How can one binder satisfy both a cluster of aromatic rings flanked by an acid and a polar loop with a valine in its middle? That was the problem posed by this site on a lipocalin-like domain-containing protein from Bacteroidota. The binder was a nanobody, numbered sequentially along its chain. Nothing was assayed: all structures and effects on binding were predictions.

Target sequence: MKKHSPFIALCATLIFASCSKTTVNNDPVIGIWTSTVENNSVNQKTIKTESEWIFNDAYLGRYHQYENKDLTVQTDFSWKHEDDQYIISYPGTDFPDDIVTLVQTTLQESDGDILATREQ

Starting nanobody: QVQLVESGGGMVQPGGSLRLSCAASGFTFSLSYMSWVRRAPGKGPEWVSTINHSGDDISYADSVKGRFTISRDNAKNTLYLQMNSLKPEDTALYYCATDRVIRGKSSEHWGQGTQVTVSS

Here is the predicted structure of the unmutated complex.
């Protein structure tokens, strides 16, 4: 005696899936991206600024900024991948969107400036 | 948009005192290093003093040590410079300034300055 097809049970559950992320998000941007900048032009002190972007598989992420190891910015972001570009938006802030291309281990802006580099 | 607006300049006799203020807006003042920079007639910019975000790390140019005091009020988004024992060589346009890093990008920000003139 043969079991009935799992296709019938799967079809019943698929009615509900139209409102969810049913596909696996394997986007290469997922992970941690960092940037380090040292500033001393007007302050006459070396200020090491470390930034990180943590991209998750739900098209969201977390941004941190540290100045001399003190956390100075902490916010969420959303991202999308369209037309071979990534658009990073920071709702609830006055930060402009970042529009970047993934090139090897870097996220680059349209002028070639590097926003961030992949952490190991 | 970052804004820095200096005030409190004027004409004083040698040995006199002035207190400069800098009203800051458009950024998180309480998390930023702030500086005073001056430009004397016919000269380039000369760093005067820097204060960290909390006010517990302060530095001065040798030419002003013991006479000038930098301070900040983070509740009012205001930077101050108390100038005592003023000399003719302190005559300059005094600027409130900071270096900022936002999402891995550095930028310098300056006010328009307030004039201090020390003459008999």
């Amino acid at each position: 005696m043969k079991k009935h097809s799992p296709f019938i049970a799967l079809c019943a559950t698929l009615i509900f899936a139209s409102c969810s992320k049913t596909t696996v998000n394997n986007d290469p941007v997922i992970g941690i991206w960092t940037s380090t900048v040292e500033n001393n032009s007007v302050n006459q002190k070396t200020i090491k600024t470390e930034s990180e972007w943590i991209f998750n598989d739900a098209y969201l992420g977390r941004y941190h900024q540290y100045e001399n190891k003190d956390l100075t910015v902490q916010t969420d972001f959303s991202w999308k991948h369209e037309d071979d570009q990534y658009i990073i938006s920071y709702p609830g802030t006055d930060f402009p969107d970042d529009i970047v291309t993934l090139v090897q281990t870097t996220l680059q802006e349209s002028d070639g400036d590097i926003l961030a580099t992949r952490e190991q | 948009q970052v804004q820095l607006v200096e005030s409190g300049g004027g004409m004083v006799q040698p040995g006199g005192s002035l207190r400069l203020s800098c009203a800051a807006s458009g950024f998180t003042f309480s998390l930023s290093y702030m500086s005073w920079v001056r430009r004397a007639p016919g000269k380039g910019p000369e760093w005067v003093s820097t204060i960290n975000h909390s006010g517990d790390d302060i530095s001065y140019a040798d030419s002003v040590k013991g006479r000038f005091t930098i301070s900040r009020d983070n509740a009012k988004n205001t930077l101050y410079l108390q100038m005592n024992s003023l000399k003719p060589e302190d005559t300059a346009l005094y600027y409130c300034a900071t270096d900022r890093v936002i999402r891995g990008k550095s930028s310098e920000h300056w006010g328009q300055g307030t004039q201090v003139t020390v003459s008999s």

Each step changed the incumbent, the best design so far. The first was V101Q+R103T+K105N, in CDR3. Val101 had touched target Val37 and Thr49, Arg103 had lain against the target's aromatic cluster (Trp53, Tyr63, Tyr90, Phe95) and paired with its Asp98, and Lys105 had paired with target Glu109. The variant was predicted to bind more poorly. It could not be placed reliably, though losing both salt bridges plausibly hurt.

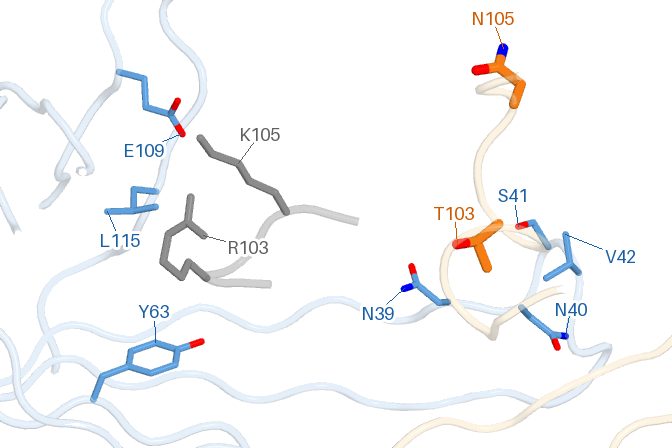
R103T+K105N overlaid on the earlier pose near target Tyr63 and Glu109, with old side chains gray, new ones orange and target residues blue. Throughout, dashed lines are the polar contacts of just the one model drawn; only those that persist from model to model count as bonds in the text.

Next came L31Q+D99Y+I102L. Leu31 had touched target Thr72, Asp99 had hydrogen-bonded to the target backbone at Ser41 and Val42, and Ile102 had met target Phe95. Modeled binding improved, making this the incumbent. Gln31 added a hydrogen bond to the target's Thr72 backbone, Tyr99 rested on target Asn39, and Leu102 kept the phenylalanine contact. The new bond may have helped offset those lost.

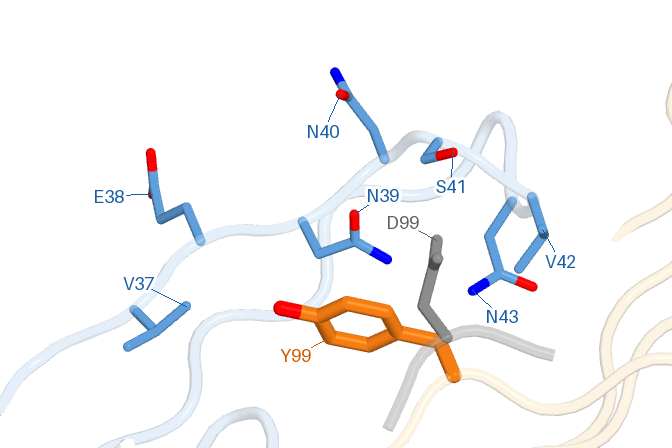
D99Y beside target Asn39, Ser41 and Val42.

R103Q+S106T replaced the arginine at the aromatic cluster and a serine with no steady partner. The model suggested looser binding. Thr106 reached target Val37, but Gln103 lost target Trp53 and Tyr63 and traded the salt bridge for a hydrogen bond. Contacts lost elsewhere may also have mattered.

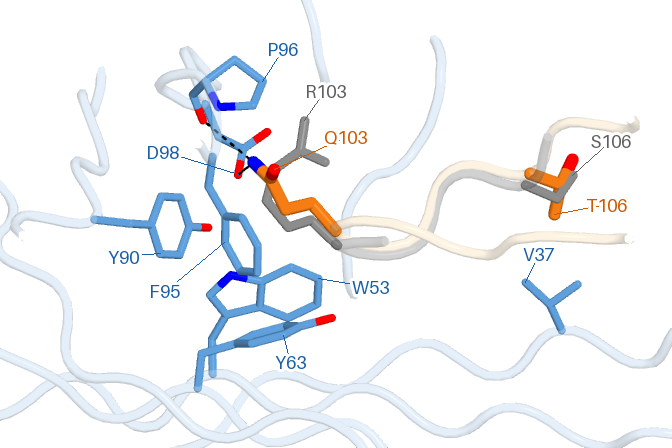
R103Q+S106T with target Val37, Trp53, Tyr63 and Asp98.

Q31Y+Y99L altered the residues meeting target Thr72 and Asn39. The predicted hold was weaker than the incumbent's. No trustworthy arrangement emerged to explain why.

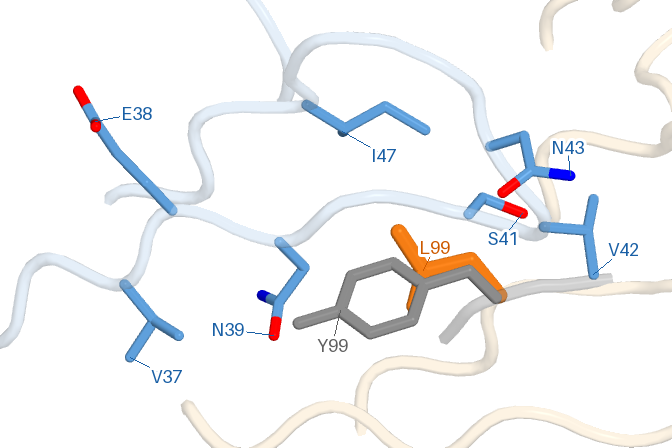
Y99L near target Asn39 and Val42.

In G26P+S59D+R103P, Gly26 had lacked a steady partner, Ser59 had grazed target Lys45, and Arg103 had engaged the cluster. The computed effect was detrimental, and the geometry uncertain. Proline restricts the backbone and lacks an amide hydrogen, so it may have disrupted the backbone bond to target Tyr63.

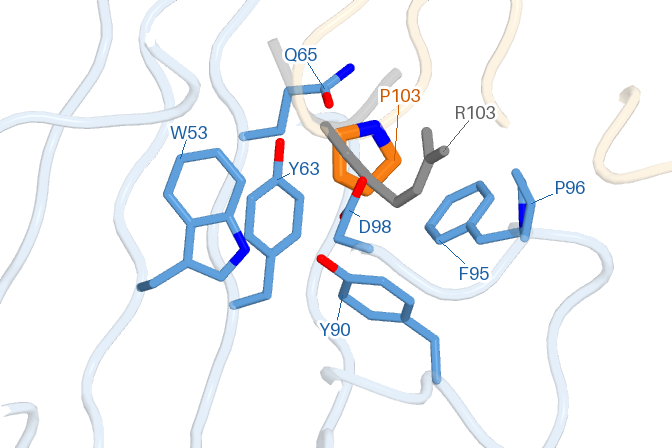
R103P with target Tyr63, Tyr90 and Phe95.

Y99S+E108N changed the tyrosine on target Asn39 and a glutamate that had bonded to target Ser41 and touched Val42. Predicted association was on par with the incumbent, which stayed. Ser99 hydrogen-bonded to target Asn39, perhaps compensating for Asn108 merely brushing target Ser41.

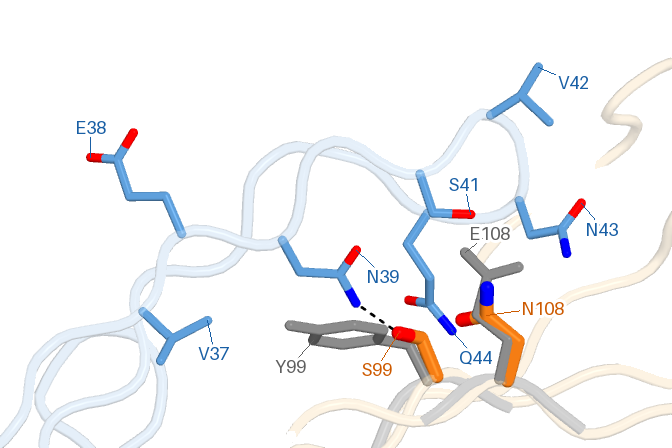
Y99S+E108N beside target Asn39 and Ser41.

Q31I+Y99V+R103L put aliphatic side chains where the binder had met target Thr72, Asn39 and the cluster. The variant was expected to bind about equally and was not kept. Ile31 lost a hydrogen bond, while Val99 added target Val42. Leu103 lacked the salt bridge but retained most ring contacts and made backbone bonds to target Tyr63 and Gln65. Gains and losses apparently balanced.

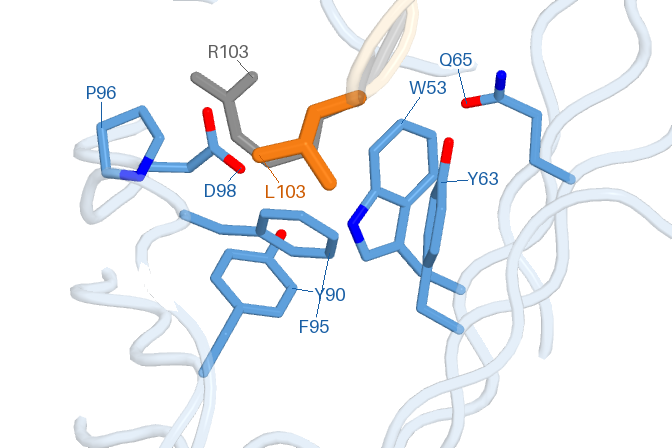
R103L among target Tyr63, Gln65, Tyr90 and Phe95.

S32V+Y99V replaced a serine without steady contacts and the tyrosine on target Asn39. It appeared to enhance binding in the model and became the incumbent. Val99 touched both Asn39 and Val42 of the target, suggesting that a compact nonpolar group suited this loop. Val32 found no partner, so any contribution was probably indirect.

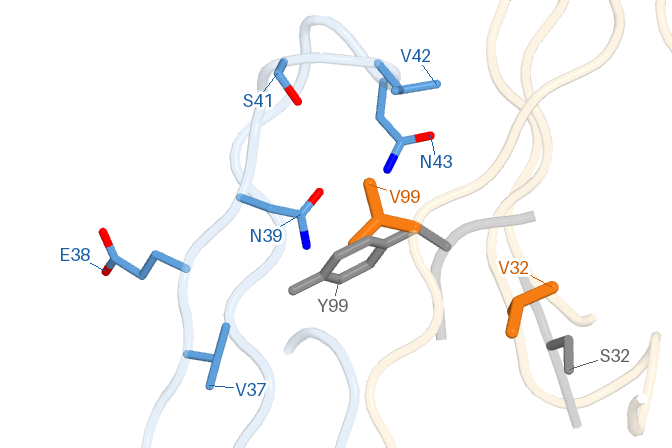
S32V+Y99V with target Asn39 and Val42.

V99Y+R103N+G104R changed that Val99, the arginine at the cluster, and a glycine that had skimmed target Ser35, Val37, Ser51, Trp53 and Tyr63. Modeled binding loosened greatly, with no dependable placement. The glycine's close surroundings may have left no room for arginine.

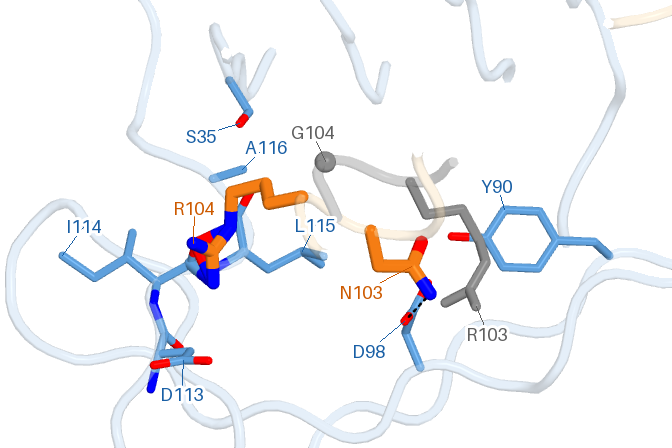
R103N+G104R near target Ser35, Tyr90, Asp98 and Leu115.

R100I+R103Q removed two arginines, the first without a steady partner and the second paired with target Asp98. The predicted hold was firmer, and both changes were kept. Ile100 made no lasting contact. Gln103 lay against target Tyr90, Phe95 and Pro96, hydrogen-bonding to the Pro96 backbone and to Asp98. Since R103Q had lost alongside S106T, its value probably depended on its neighbors, or R100I helped in a way the contacts did not reveal.

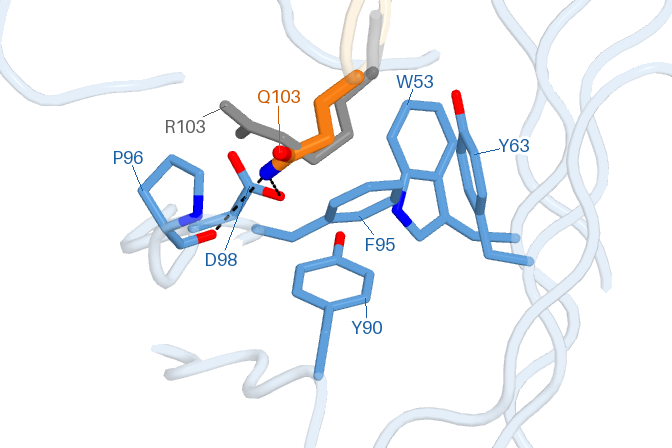
R103Q with target Tyr90, Phe95, Pro96 and Asp98.

In Y33D+S106A+E108Y, Tyr33 had touched target Ile47 and Glu67 and bonded to Asn68, Ser106 had grazed target Val37, and Glu108 had bonded to target Ser41. The computed effect was severely detrimental. The new contacts were uncertain, but replacing a ring with an acid near target Glu67 could have both cost packing and added repulsion.

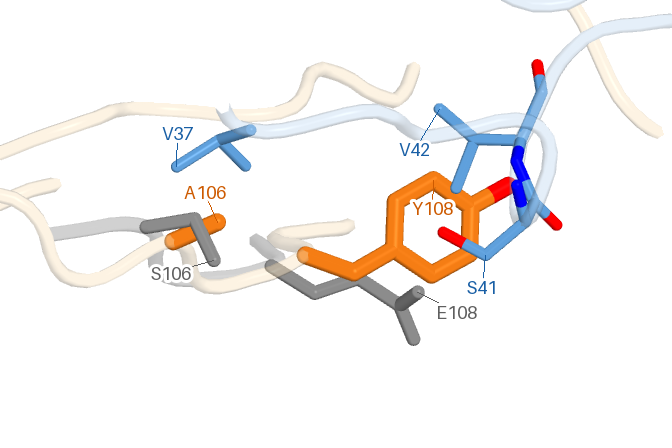
S106A+E108Y overlaid on the earlier pose beside target Val37, Ser41 and Val42.

S35E+T98S changed two neighbors of target Val42: binder Ser35 had bonded to its backbone, and Thr98 had brushed it. Association was strongly disfavored in the prediction. Glu35 bonded to target Ser41 and Asn43, but binder Glu108 and Tyr33 lost their bonds to target Ser41 and Asn68, respectively. The longer, charged side chain may have cost more to bury than its bonds repaid.

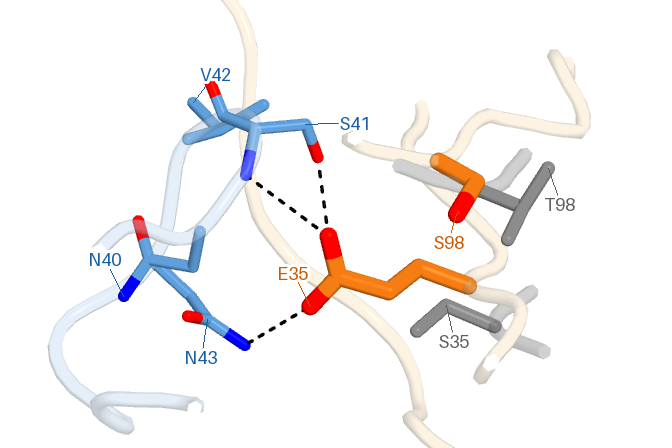
S35E+T98S beside target Ser41, Val42 and Asn43.

Q31I+S54N+D56S replaced the glutamine on target Thr72 and Val73 and two CDR2 residues without steady contacts. Predicted to bind better, it became the incumbent. Ile31 kept both partners, Asn54 stayed free, Ser56 grazed target Asp70, and Gln103 gained a backbone bond to target Tyr63. Nonpolar packing, or one less acid near the target's aspartate, may have helped.

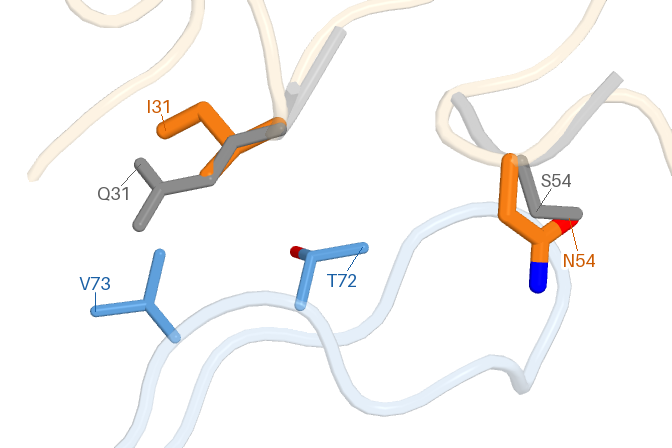
Q31I+S54N with target Thr72 and Val73.

I31Q+N52D changed that isoleucine and an asparagine lightly touching target Asp70. Modeled binding was impaired. Gln31 touched only target Val73, and Asp52 sat close to target Asp70, making charge repulsion a likely contributor.

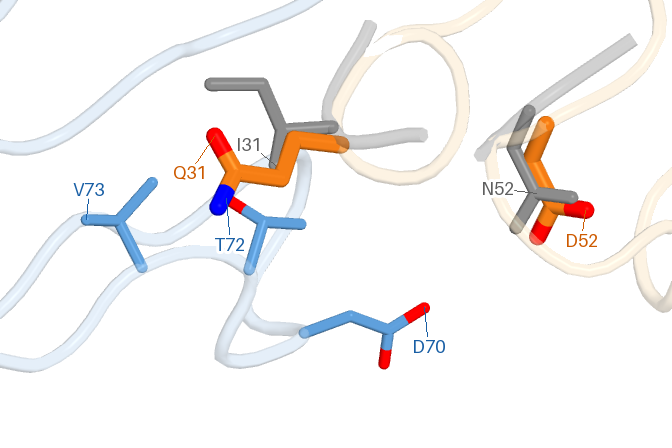
I31Q+N52D near target Asp70, Thr72 and Val73.

In L102D+S106G+E108R, Leu102 had rested on target Phe95, Ser106 had skimmed target Val37, and Glu108 had bonded to target Ser41. The model suggested much looser binding and gave no reliable complex. Aspartate was plausibly a poor partner for a phenyl ring, though the other changes could also have hurt.

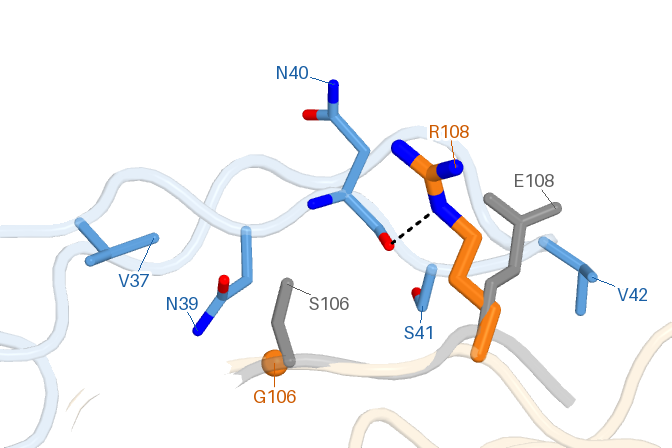
S106G+E108R with target Val37, Ser41 and Val42.

I31F+S106L enlarged the isoleucine on target Thr72 and Val73 and the serine beside target Val37. The predicted hold was far weaker. Crowding was possible, but no dependable structure showed it.

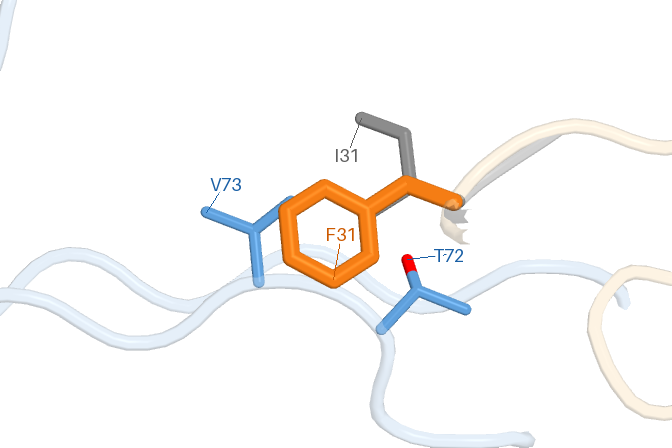
I31F overlaid on the earlier pose beside target Thr72 and Val73.

The best design overall therefore carried L31I+S32V+S54N+D56S+D99V+R100I+I102L+R103Q and was predicted to bind far better than the start.

Final nanobody: QVQLVESGGGMVQPGGSLRLSCAASGFTFSIVYMSWVRRAPGKGPEWVSTINHNGSDISYADSVKGRFTISRDNAKNTLYLQMNSLKPEDTALYYCATVIVLQGKSSEHWGQGTQVTVSS

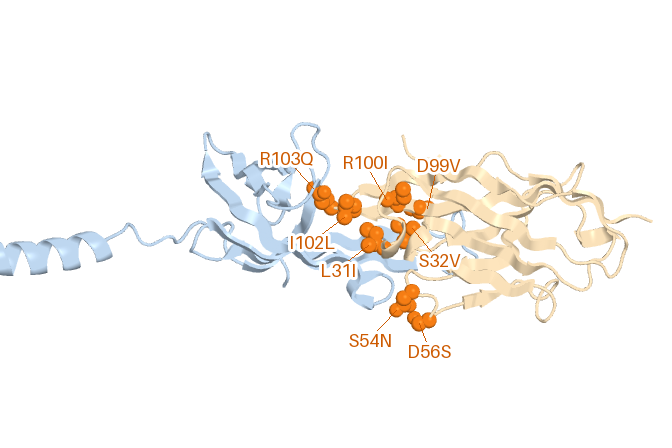
The final complex, with the target pale blue, the binder pale orange and changed side chains as orange spheres.

Because changes always came in groups, preferences at single positions remained inferences. The predictions favored medium-sized aliphatic side chains: Ile31 on target Thr72 and Val73, Val99 on target Asn39, Val101 on target Val37 and Thr49, and Leu102 on target Phe95. Binder position 103 seemed to need enough length to lie along the aromatic cluster, but not necessarily a charge. Around these, the favored designs kept Tyr33 against target Ile47, Trp47 and Trp110 against the target's polar loop, Ser35 and Glu108 hydrogen-bonded to that loop, and Lys105 paired with target Glu109. The predictions went against variants with acids at binder positions 33, 35, 52 or 102, aromatic rings at 31, proline or short polar residues at 103, or bulk at 104 or 106.